The target was a phospholipid/glycerol acyltransferase domain-containing protein from Actinomycetota. Its site combined helical surface with loops, and was rich in arginines interspersed with hydrophobic side chains. The binder was a helical minibinder of 92 residues. Nothing was measured experimentally: all structures and binding effects were computational predictions.

Target sequence: MEETGLTEVFGRRIAQVHRLLRIGARYDVGPPGVQEDGPVIHAANHRSMADLLFAAAAFHEWGQRIRCLAAASYFEKKGIGRLLRDLRCIPVEGAEVLQVATEVLEQGMPIAIMPEGRLVGPEEWDETGVGRPHPGVGRLALDTGLPVVVVGAAGTEELWPKGRTAPRIRPWNRTLLTMRARYLGPIEAEHSRDATAIIWDGVKTCVAEAEAARGG

Starting binder sequence: MSPAGVMLAILAAAGSPGFTLEDLLRAAAGADERGQFPGINFTDEENDEFDELFFKLLYAMDDDPDSPEAREYRRRLMELFRRYDERERRRQ

## Trial 1: Ile40Met

Ile40, in a binder loop, rested against target Trp172. The model's output for Ile40Met was essentially unaltered binding, and the replacement was not kept. Methionine met the same tryptophan, suggesting that a flexible hydrophobic chain could do the job of the branched one.

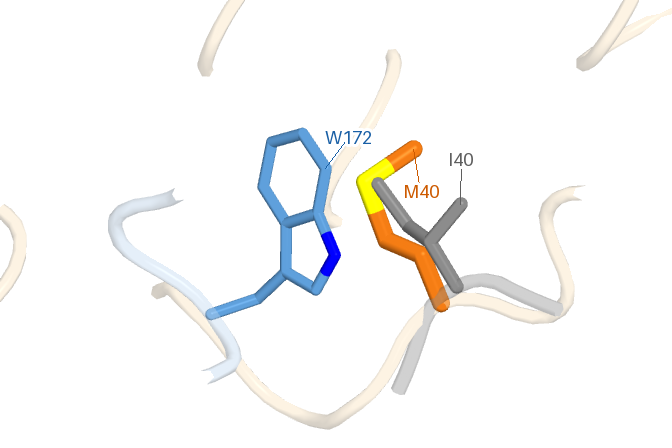
Ile40Met beside target Trp172, with the old side chain in gray, the new one in orange and the target in blue. In every panel, a dashed line is a polar contact in that particular model; the discussion ignores those that don't recur across predictions.

## Trial 2: Phe54Ser

Phe54, on binder helix 3, lay against target Ile169 and Pro171. In summary, Phe54Ser was a predicted setback. The variant could not be placed reliably on the target, so its contacts were unknown. A small polar serine probably could not cover the hydrophobic patch that the ring had occupied.

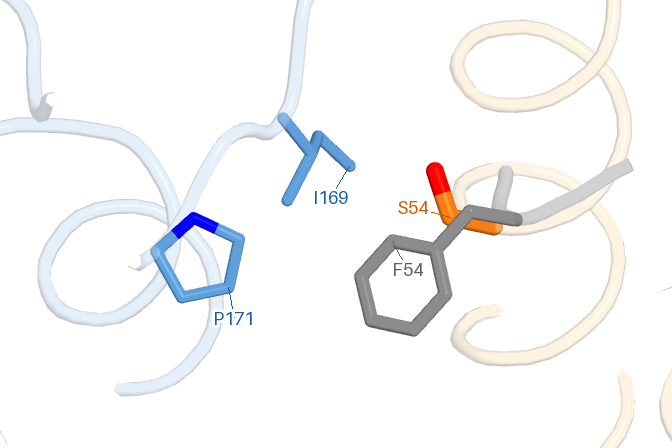
Phe54Ser with target Ile169 and Pro171.

## Trial 3: Phe50Arg

Phe50, a turn earlier on binder helix 3, touched target Trp172. Versus the best design so far, still the starting one, Phe50Arg was predicted to bind worse. No dependable bound arrangement emerged. The likely cost was trading an aromatic contact for a positive charge beside a target loop already rich in arginine.

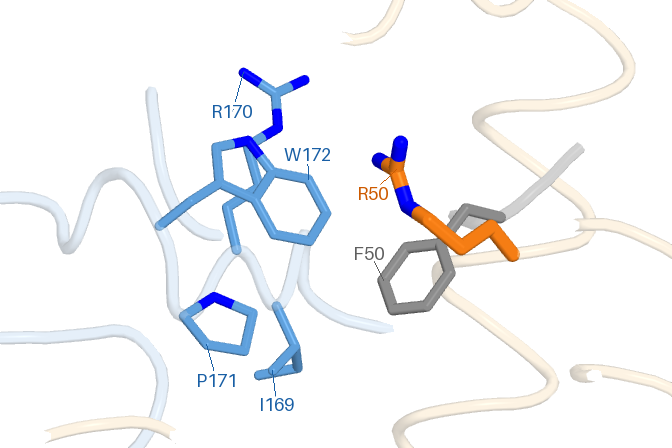
Phe50Arg with target Ile169, Arg170, Pro171 and Trp172.

## Trial 4: Glu22Leu/Phe54Arg

Glu22, on binder helix 2, formed a salt bridge with target Arg19, while binder Phe54 covered target Ile169 and Pro171. For Glu22Leu/Phe54Arg, the model indicated greatly impaired binding. The binder's placement was uncertain. Leucine could not supply a salt bridge, and arginine probably suited the hydrophobic patch poorly, but their shares of the loss could not be separated.

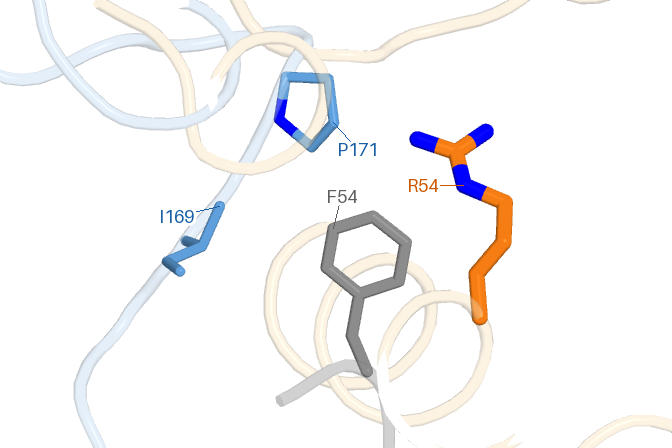
Phe54Arg with target Ile169 and Pro171, the variant laid onto the earlier design's pose.

## Trial 5: Phe42Tyr

Phe42, in the binder loop, was another residue pressed against target Trp172. Phe42Tyr amounted to a setback in predicted binding. The modelled complex was too uncertain to show new contacts. Tyrosine added only a hydroxyl, which may have been awkward to accommodate among the hydrophobic side chains around the tryptophan.

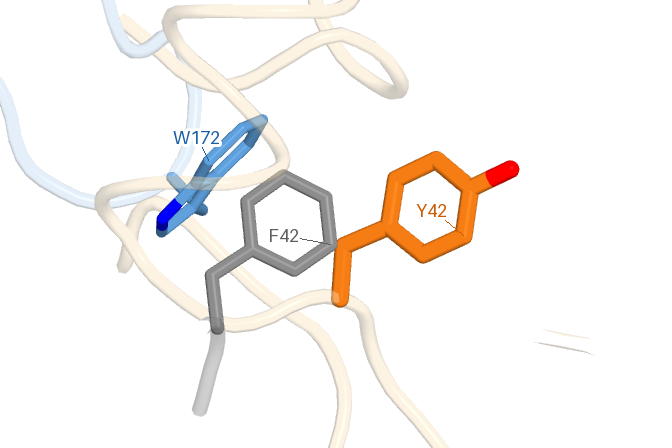
Phe42Tyr with target Trp172, the variant superimposed on the earlier design's pose.

## Trial 6: Met7Lys

Met7 reached from binder helix 1 to target Pro171 and Trp172. Compared with the best design so far, Met7Lys was expected to bind worse. No trustworthy pose was obtained. Lysine was similarly long and flexible, but its charged tip was probably ill suited to lying against these rings.

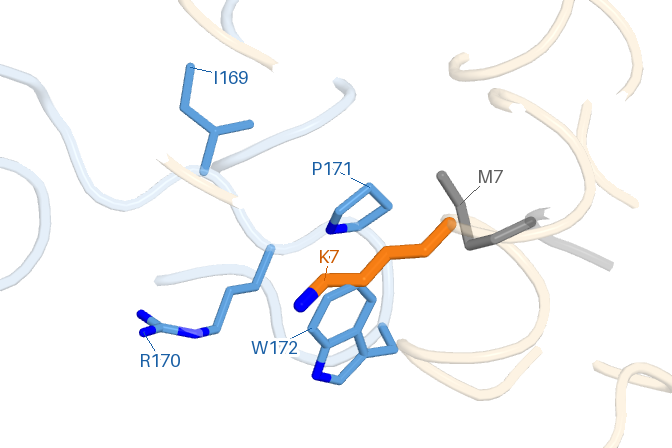
Met7Lys with target Ile169 through Trp172, the variant laid onto the earlier design's pose.

## Trial 7: Phe50Trp

The ring of binder Phe50 leaned on target Trp172. Model output for Phe50Trp showed greatly improved binding, and this variant became the best design so far.

The new tryptophan lay against both Pro171 and Trp172 of the target and hydrogen-bonded to the backbone of target Ile169. Binder Asn47 switched its hydrogen bond from target Arg170 to Trp172, and binder Ala29 gained contact with target Arg19 and Ile23. The indole probably suited this loop because it offered a broader hydrophobic face together with an NH donor, which phenylalanine lacked.

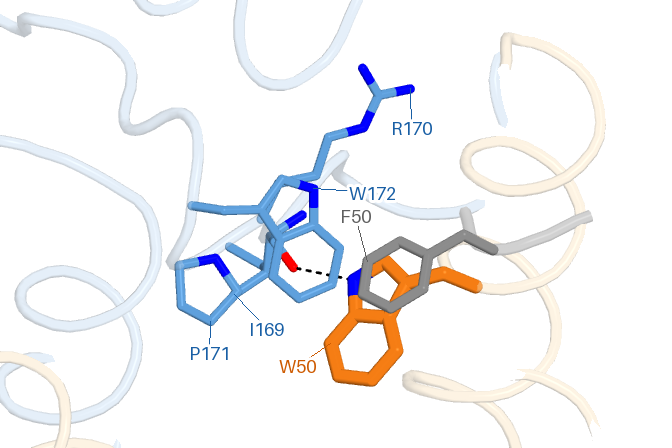
Phe50Trp with target Ile169, Arg170, Pro171 and Trp172.

## Trial 8: Arg26Phe/Ala29Phe

On binder helix 2, Arg26 sat against target Arg19 despite their like charges, and Ala29 touched target Arg19 and Ile23. Taken together, Arg26Phe/Ala29Phe was a computed setback.

The binder shifted, bringing Phe26 onto target Ile23 and Phe29 onto target Pro171 and Trp172. Binder Asp23 gained a salt bridge to target Arg19, but binder Leu25 lost contact with that arginine, and binder Asp32 traded its salt bridge with target Arg174 for a backbone hydrogen bond. The added bulk may have unseated the helix, outweighing any relief of charge repulsion.

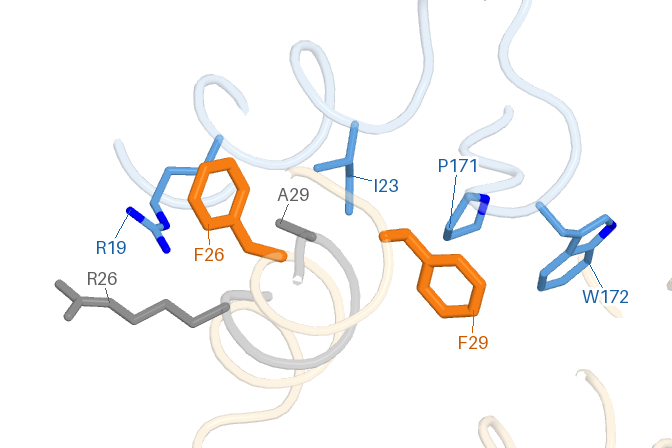
Arg26Phe/Ala29Phe with target Arg19, Ile23, Pro171 and Trp172, the old binder laid onto the new pose.

## Trial 9: Ile40Tyr

Ile40 of the binder loop bordered target Trp172. Against the best design so far, Ile40Tyr was modelled as binding worse. Tyrosine still reached the tryptophan, but binder Phe81 no longer did, and binder Ala28 lost contact with target Ile23. Since methionine had been tolerated here, the larger, rigid ring probably disturbed the surrounding packing.

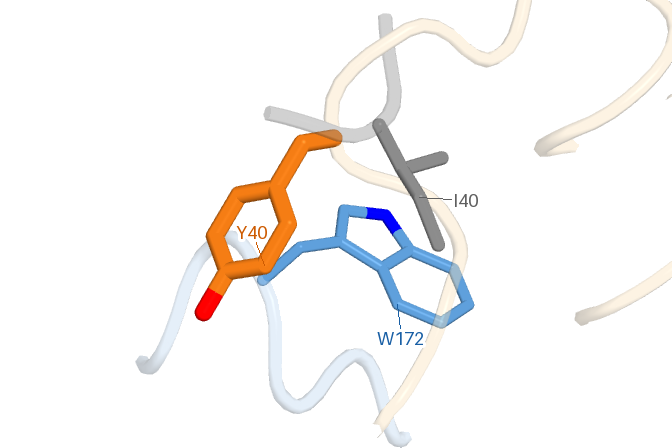
Ile40Tyr beside target Trp172.

## Trial 10: Asp63Glu

Asp63, on binder helix 3, only grazed target Arg82 in the best design so far. The model reported improved binding for Asp63Glu, which was carried forward alongside Phe50Trp.

Glutamate formed a salt bridge with target Arg82, probably because its extra methylene carried the same charge farther. Elsewhere on the helix, binder Asp48 gained a salt bridge with target Arg164, binder Glu52 a hydrogen bond to target Thr165, and binder Tyr59 a contact with target Lys78. These may also have contributed.

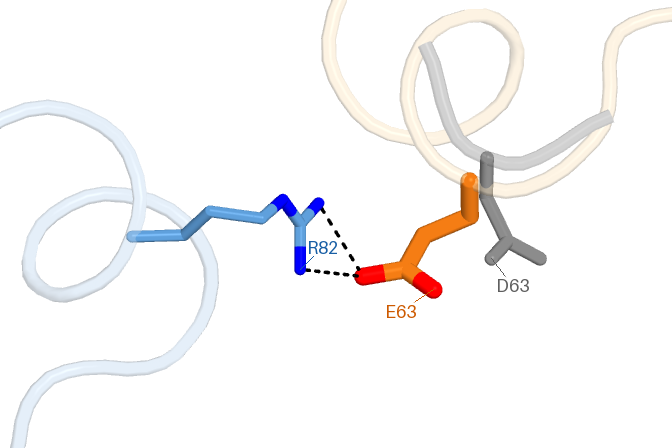
Asp63Glu beside target Arg82.

## Trial 11: Trp50Tyr

Binder Trp50 hydrogen-bonded to the backbone of target Ile169 and covered target Pro171 and Trp172. In short, Trp50Tyr was a large predicted setback. The binder adopted a different pose, with tyrosine bonding to the backbone of target Pro167 and lying against target Arg168. An aromatic ring with a donor was apparently insufficient; the ring's shape and the donor's position probably mattered too.

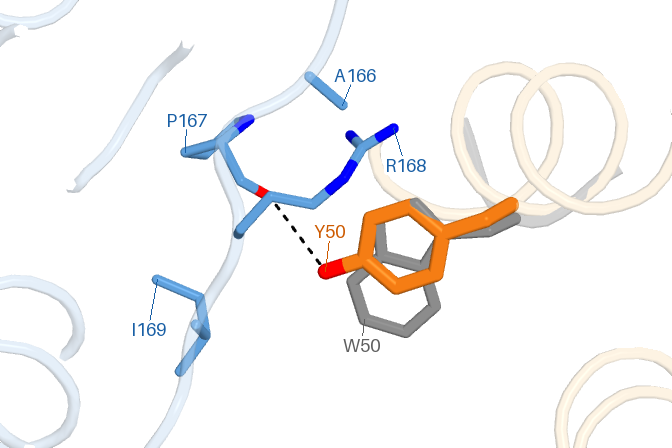
Trp50Tyr with target Ala166 through Ile169, the old binder laid onto the new pose.

## Trial 12: Leu21Met/Leu58Ile

Leu21, on binder helix 2, scarcely reached target Gln16, while Leu58, on helix 3, rested on target Leu20. Versus the best design so far, Leu21Met/Leu58Ile was predicted to bind worse. Methionine settled against the glutamine, but isoleucine kept no consistent target contact. Losing hydrophobic packing may have outweighed the gain, although neither replacement was tried alone.

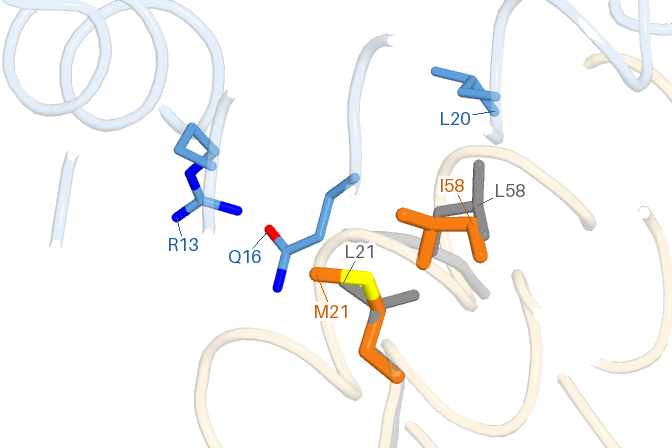
Leu21Met/Leu58Ile with target Arg13, Gln16 and Leu20.

## Trial 13: Glu22Ser/Trp50Phe

Binder Glu22 made a hydrogen bond to target Gln16 and a salt bridge with target Arg19; binder Trp50 engaged target Ile169, Pro171 and Trp172. The model's output for Glu22Ser/Trp50Phe was severely impaired binding.

Serine only brushed target Arg19, and phenylalanine met target Arg170 and Trp172 without the backbone hydrogen bond. The pose shifted, and binder Leu25 came away from target Gln16 and Arg19. Undoing Phe50Trp probably explained part of the loss, and the missing salt bridge may have added to it.

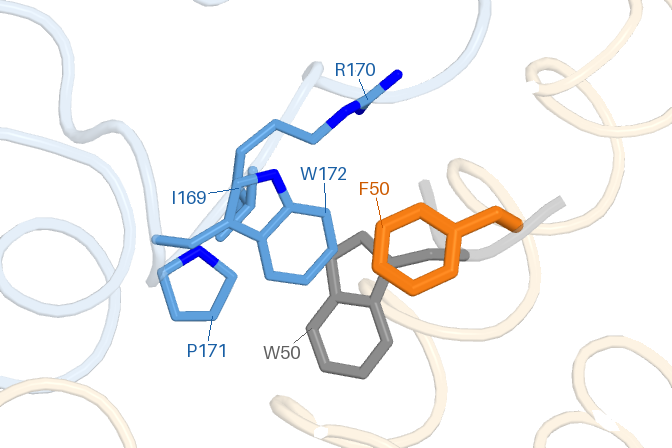
Trp50Phe with target Ile169, Arg170, Pro171 and Trp172.

## Trial 14: Ala28Leu/Tyr59Leu

Ala28, on binder helix 2, touched target Ile23, and Tyr59, on helix 3, lay over target Lys78 and Gly79. Overall, Ala28Leu/Tyr59Leu was a predicted improvement, and both replacements joined the best design so far.

Binder Leu28 kept the contact with target Ile23, binder Leu59 retained only target Gly79, and binder Phe55 newly reached target Ile80. Closer hydrophobic packing around these isoleucines was a plausible reason, but neither replacement could be credited separately.

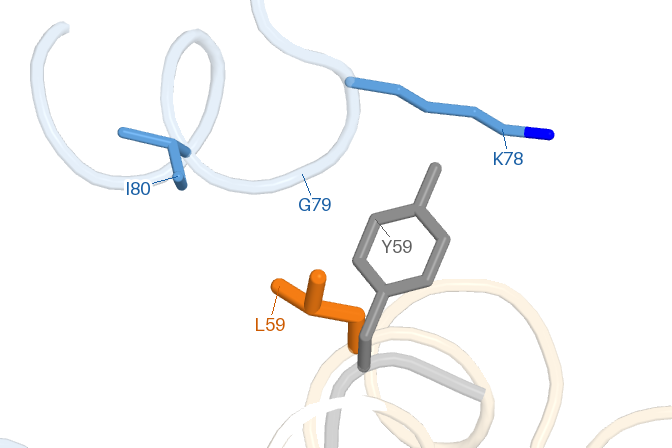
Tyr59Leu with target Lys78, Gly79 and Ile80.

## Trial 15: Glu22Ser/Trp50Arg

Binder Glu22 paired with target Arg19, and binder Trp50 held the target loop at Ile169, Pro171 and Trp172. Relative to the best design so far, Glu22Ser/Trp50Arg was computed to bind far worse.

Serine hardly reached target Arg19, while the new arginine lost the tryptophan's contacts and sat near the positive charge of target Arg170. Both replacements made the binder more positive against a basic site, so unfavorable electrostatics probably compounded the lost packing.

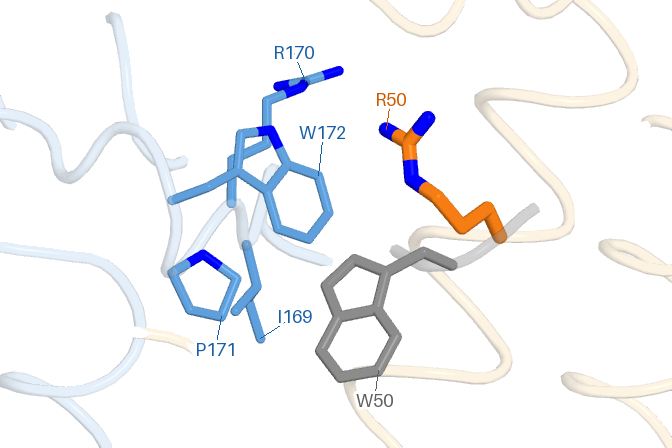
Trp50Arg with target Ile169, Arg170, Pro171 and Trp172.

## Trial 16: Asp51Leu

Asp51, on binder helix 3, formed salt bridges with target Arg164 and Arg170 and touched target Arg168. For Asp51Leu, the model indicated greatly impaired binding.

Leucine lay against target Arg168 and Arg170 but could not pair with their charges. Binder Asp48 also lost its salt bridge to target Arg164, and binder Glu52 its hydrogen bond to target Thr165. The aspartate seemed to organize a polar network for which nonpolar contact was no substitute.

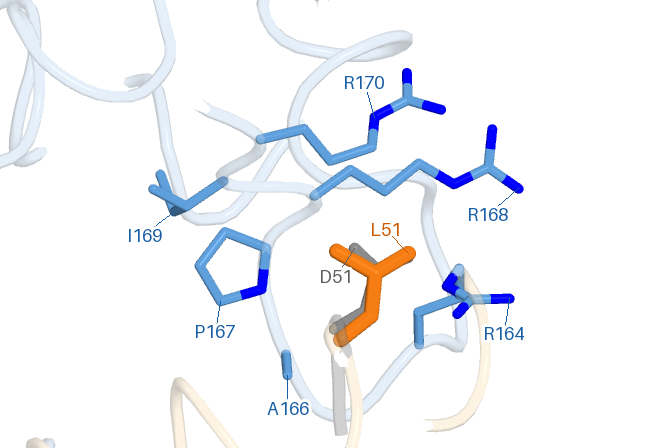
Asp51Leu with target Arg164 and Ala166 through Arg170.

## Trial 17: Trp50Ile

Binder Trp50 spanned target Pro171 and Trp172 while bonding to the backbone of target Ile169. Trp50Ile came out as a setback in the predictions. Isoleucine retained only the contact with target Trp172, and binder Asn47 lost its hydrogen bond to that residue. Hydrophobicity alone apparently could not replace the indole's breadth and donor.

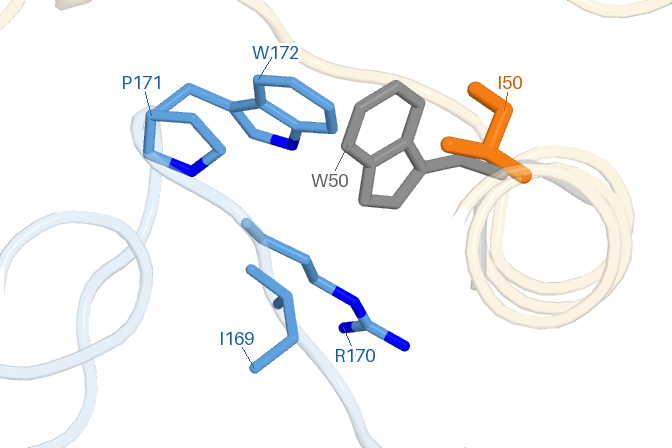
Trp50Ile with target Ile169, Arg170, Pro171 and Trp172.

## Trial 18: Phe42Tyr

Phe42 of the binder loop still flanked target Trp172. Versus the best design so far, Phe42Tyr was expected to bind worse, as it had been in the starting background. Tyrosine kept the contact, and binder Asp48 gained a salt bridge with target Arg170, so the contacts did not explain the loss. A cost of burying the hydroxyl remained possible.

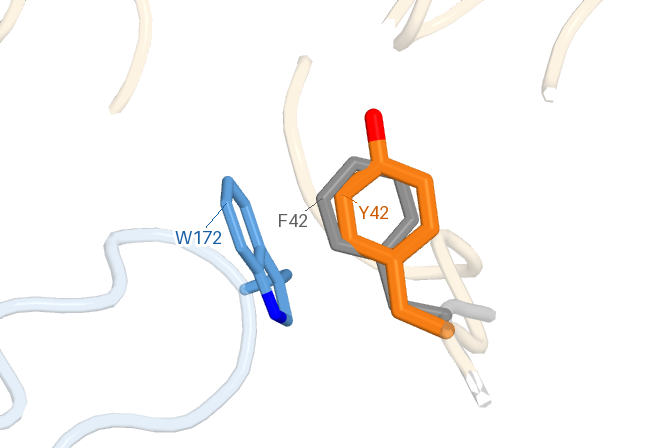
Phe42Tyr beside target Trp172.

## The overall best design

The best design was that of trial 14, carrying Ala28Leu/Phe50Trp/Tyr59Leu/Asp63Glu. It was predicted to bind far better than the starting design, and its interface was modelled with confidence.

Final binder sequence: MSPAGVMLAILAAAGSPGFTLEDLLRALAGADERGQFPGINFTDEENDEWDELFFKLLLAMDEDPDSPEAREYRRRLMELFRRYDERERRRQ

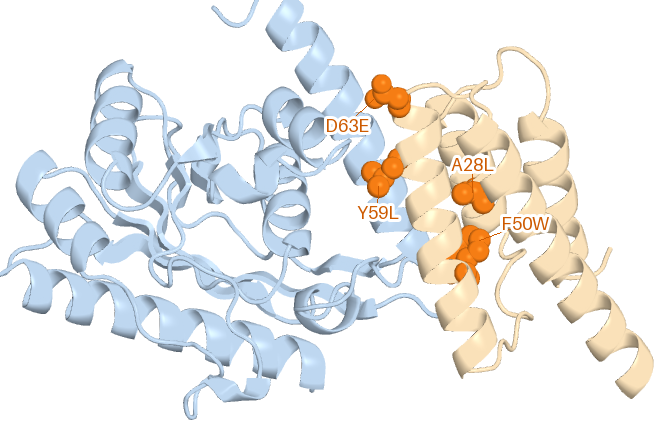
The whole final complex, with the target in pale blue, the binder in pale orange and side chains that differ from the start as orange spheres.

The predictions favored a hydrophobic cluster around target Ile169, Pro171 and Trp172. Binder position 50 did best with tryptophan, which combined broad packing with a backbone hydrogen bond. Around it, the preferred binder residues were phenylalanine at 42 and 54, methionine over lysine at 7, and isoleucine or methionine at 40. Leucines at binder positions 28 and 59 were favored as a pair, with binder Leu58 retained against target Leu20.

They also favored acidic binder residues facing the target's arginines: aspartate at 51 for Arg164 and Arg170, the longer glutamate at 63 for Arg82, and probably glutamate at 22 for Arg19, though that position was never changed alone. The changes to avoid, by these predictions, were positive or small polar residues in the hydrophobic cluster, tyrosine at binder positions 40, 42 or 50, paired phenylalanines at 26 and 29, and loss of the charge at 51.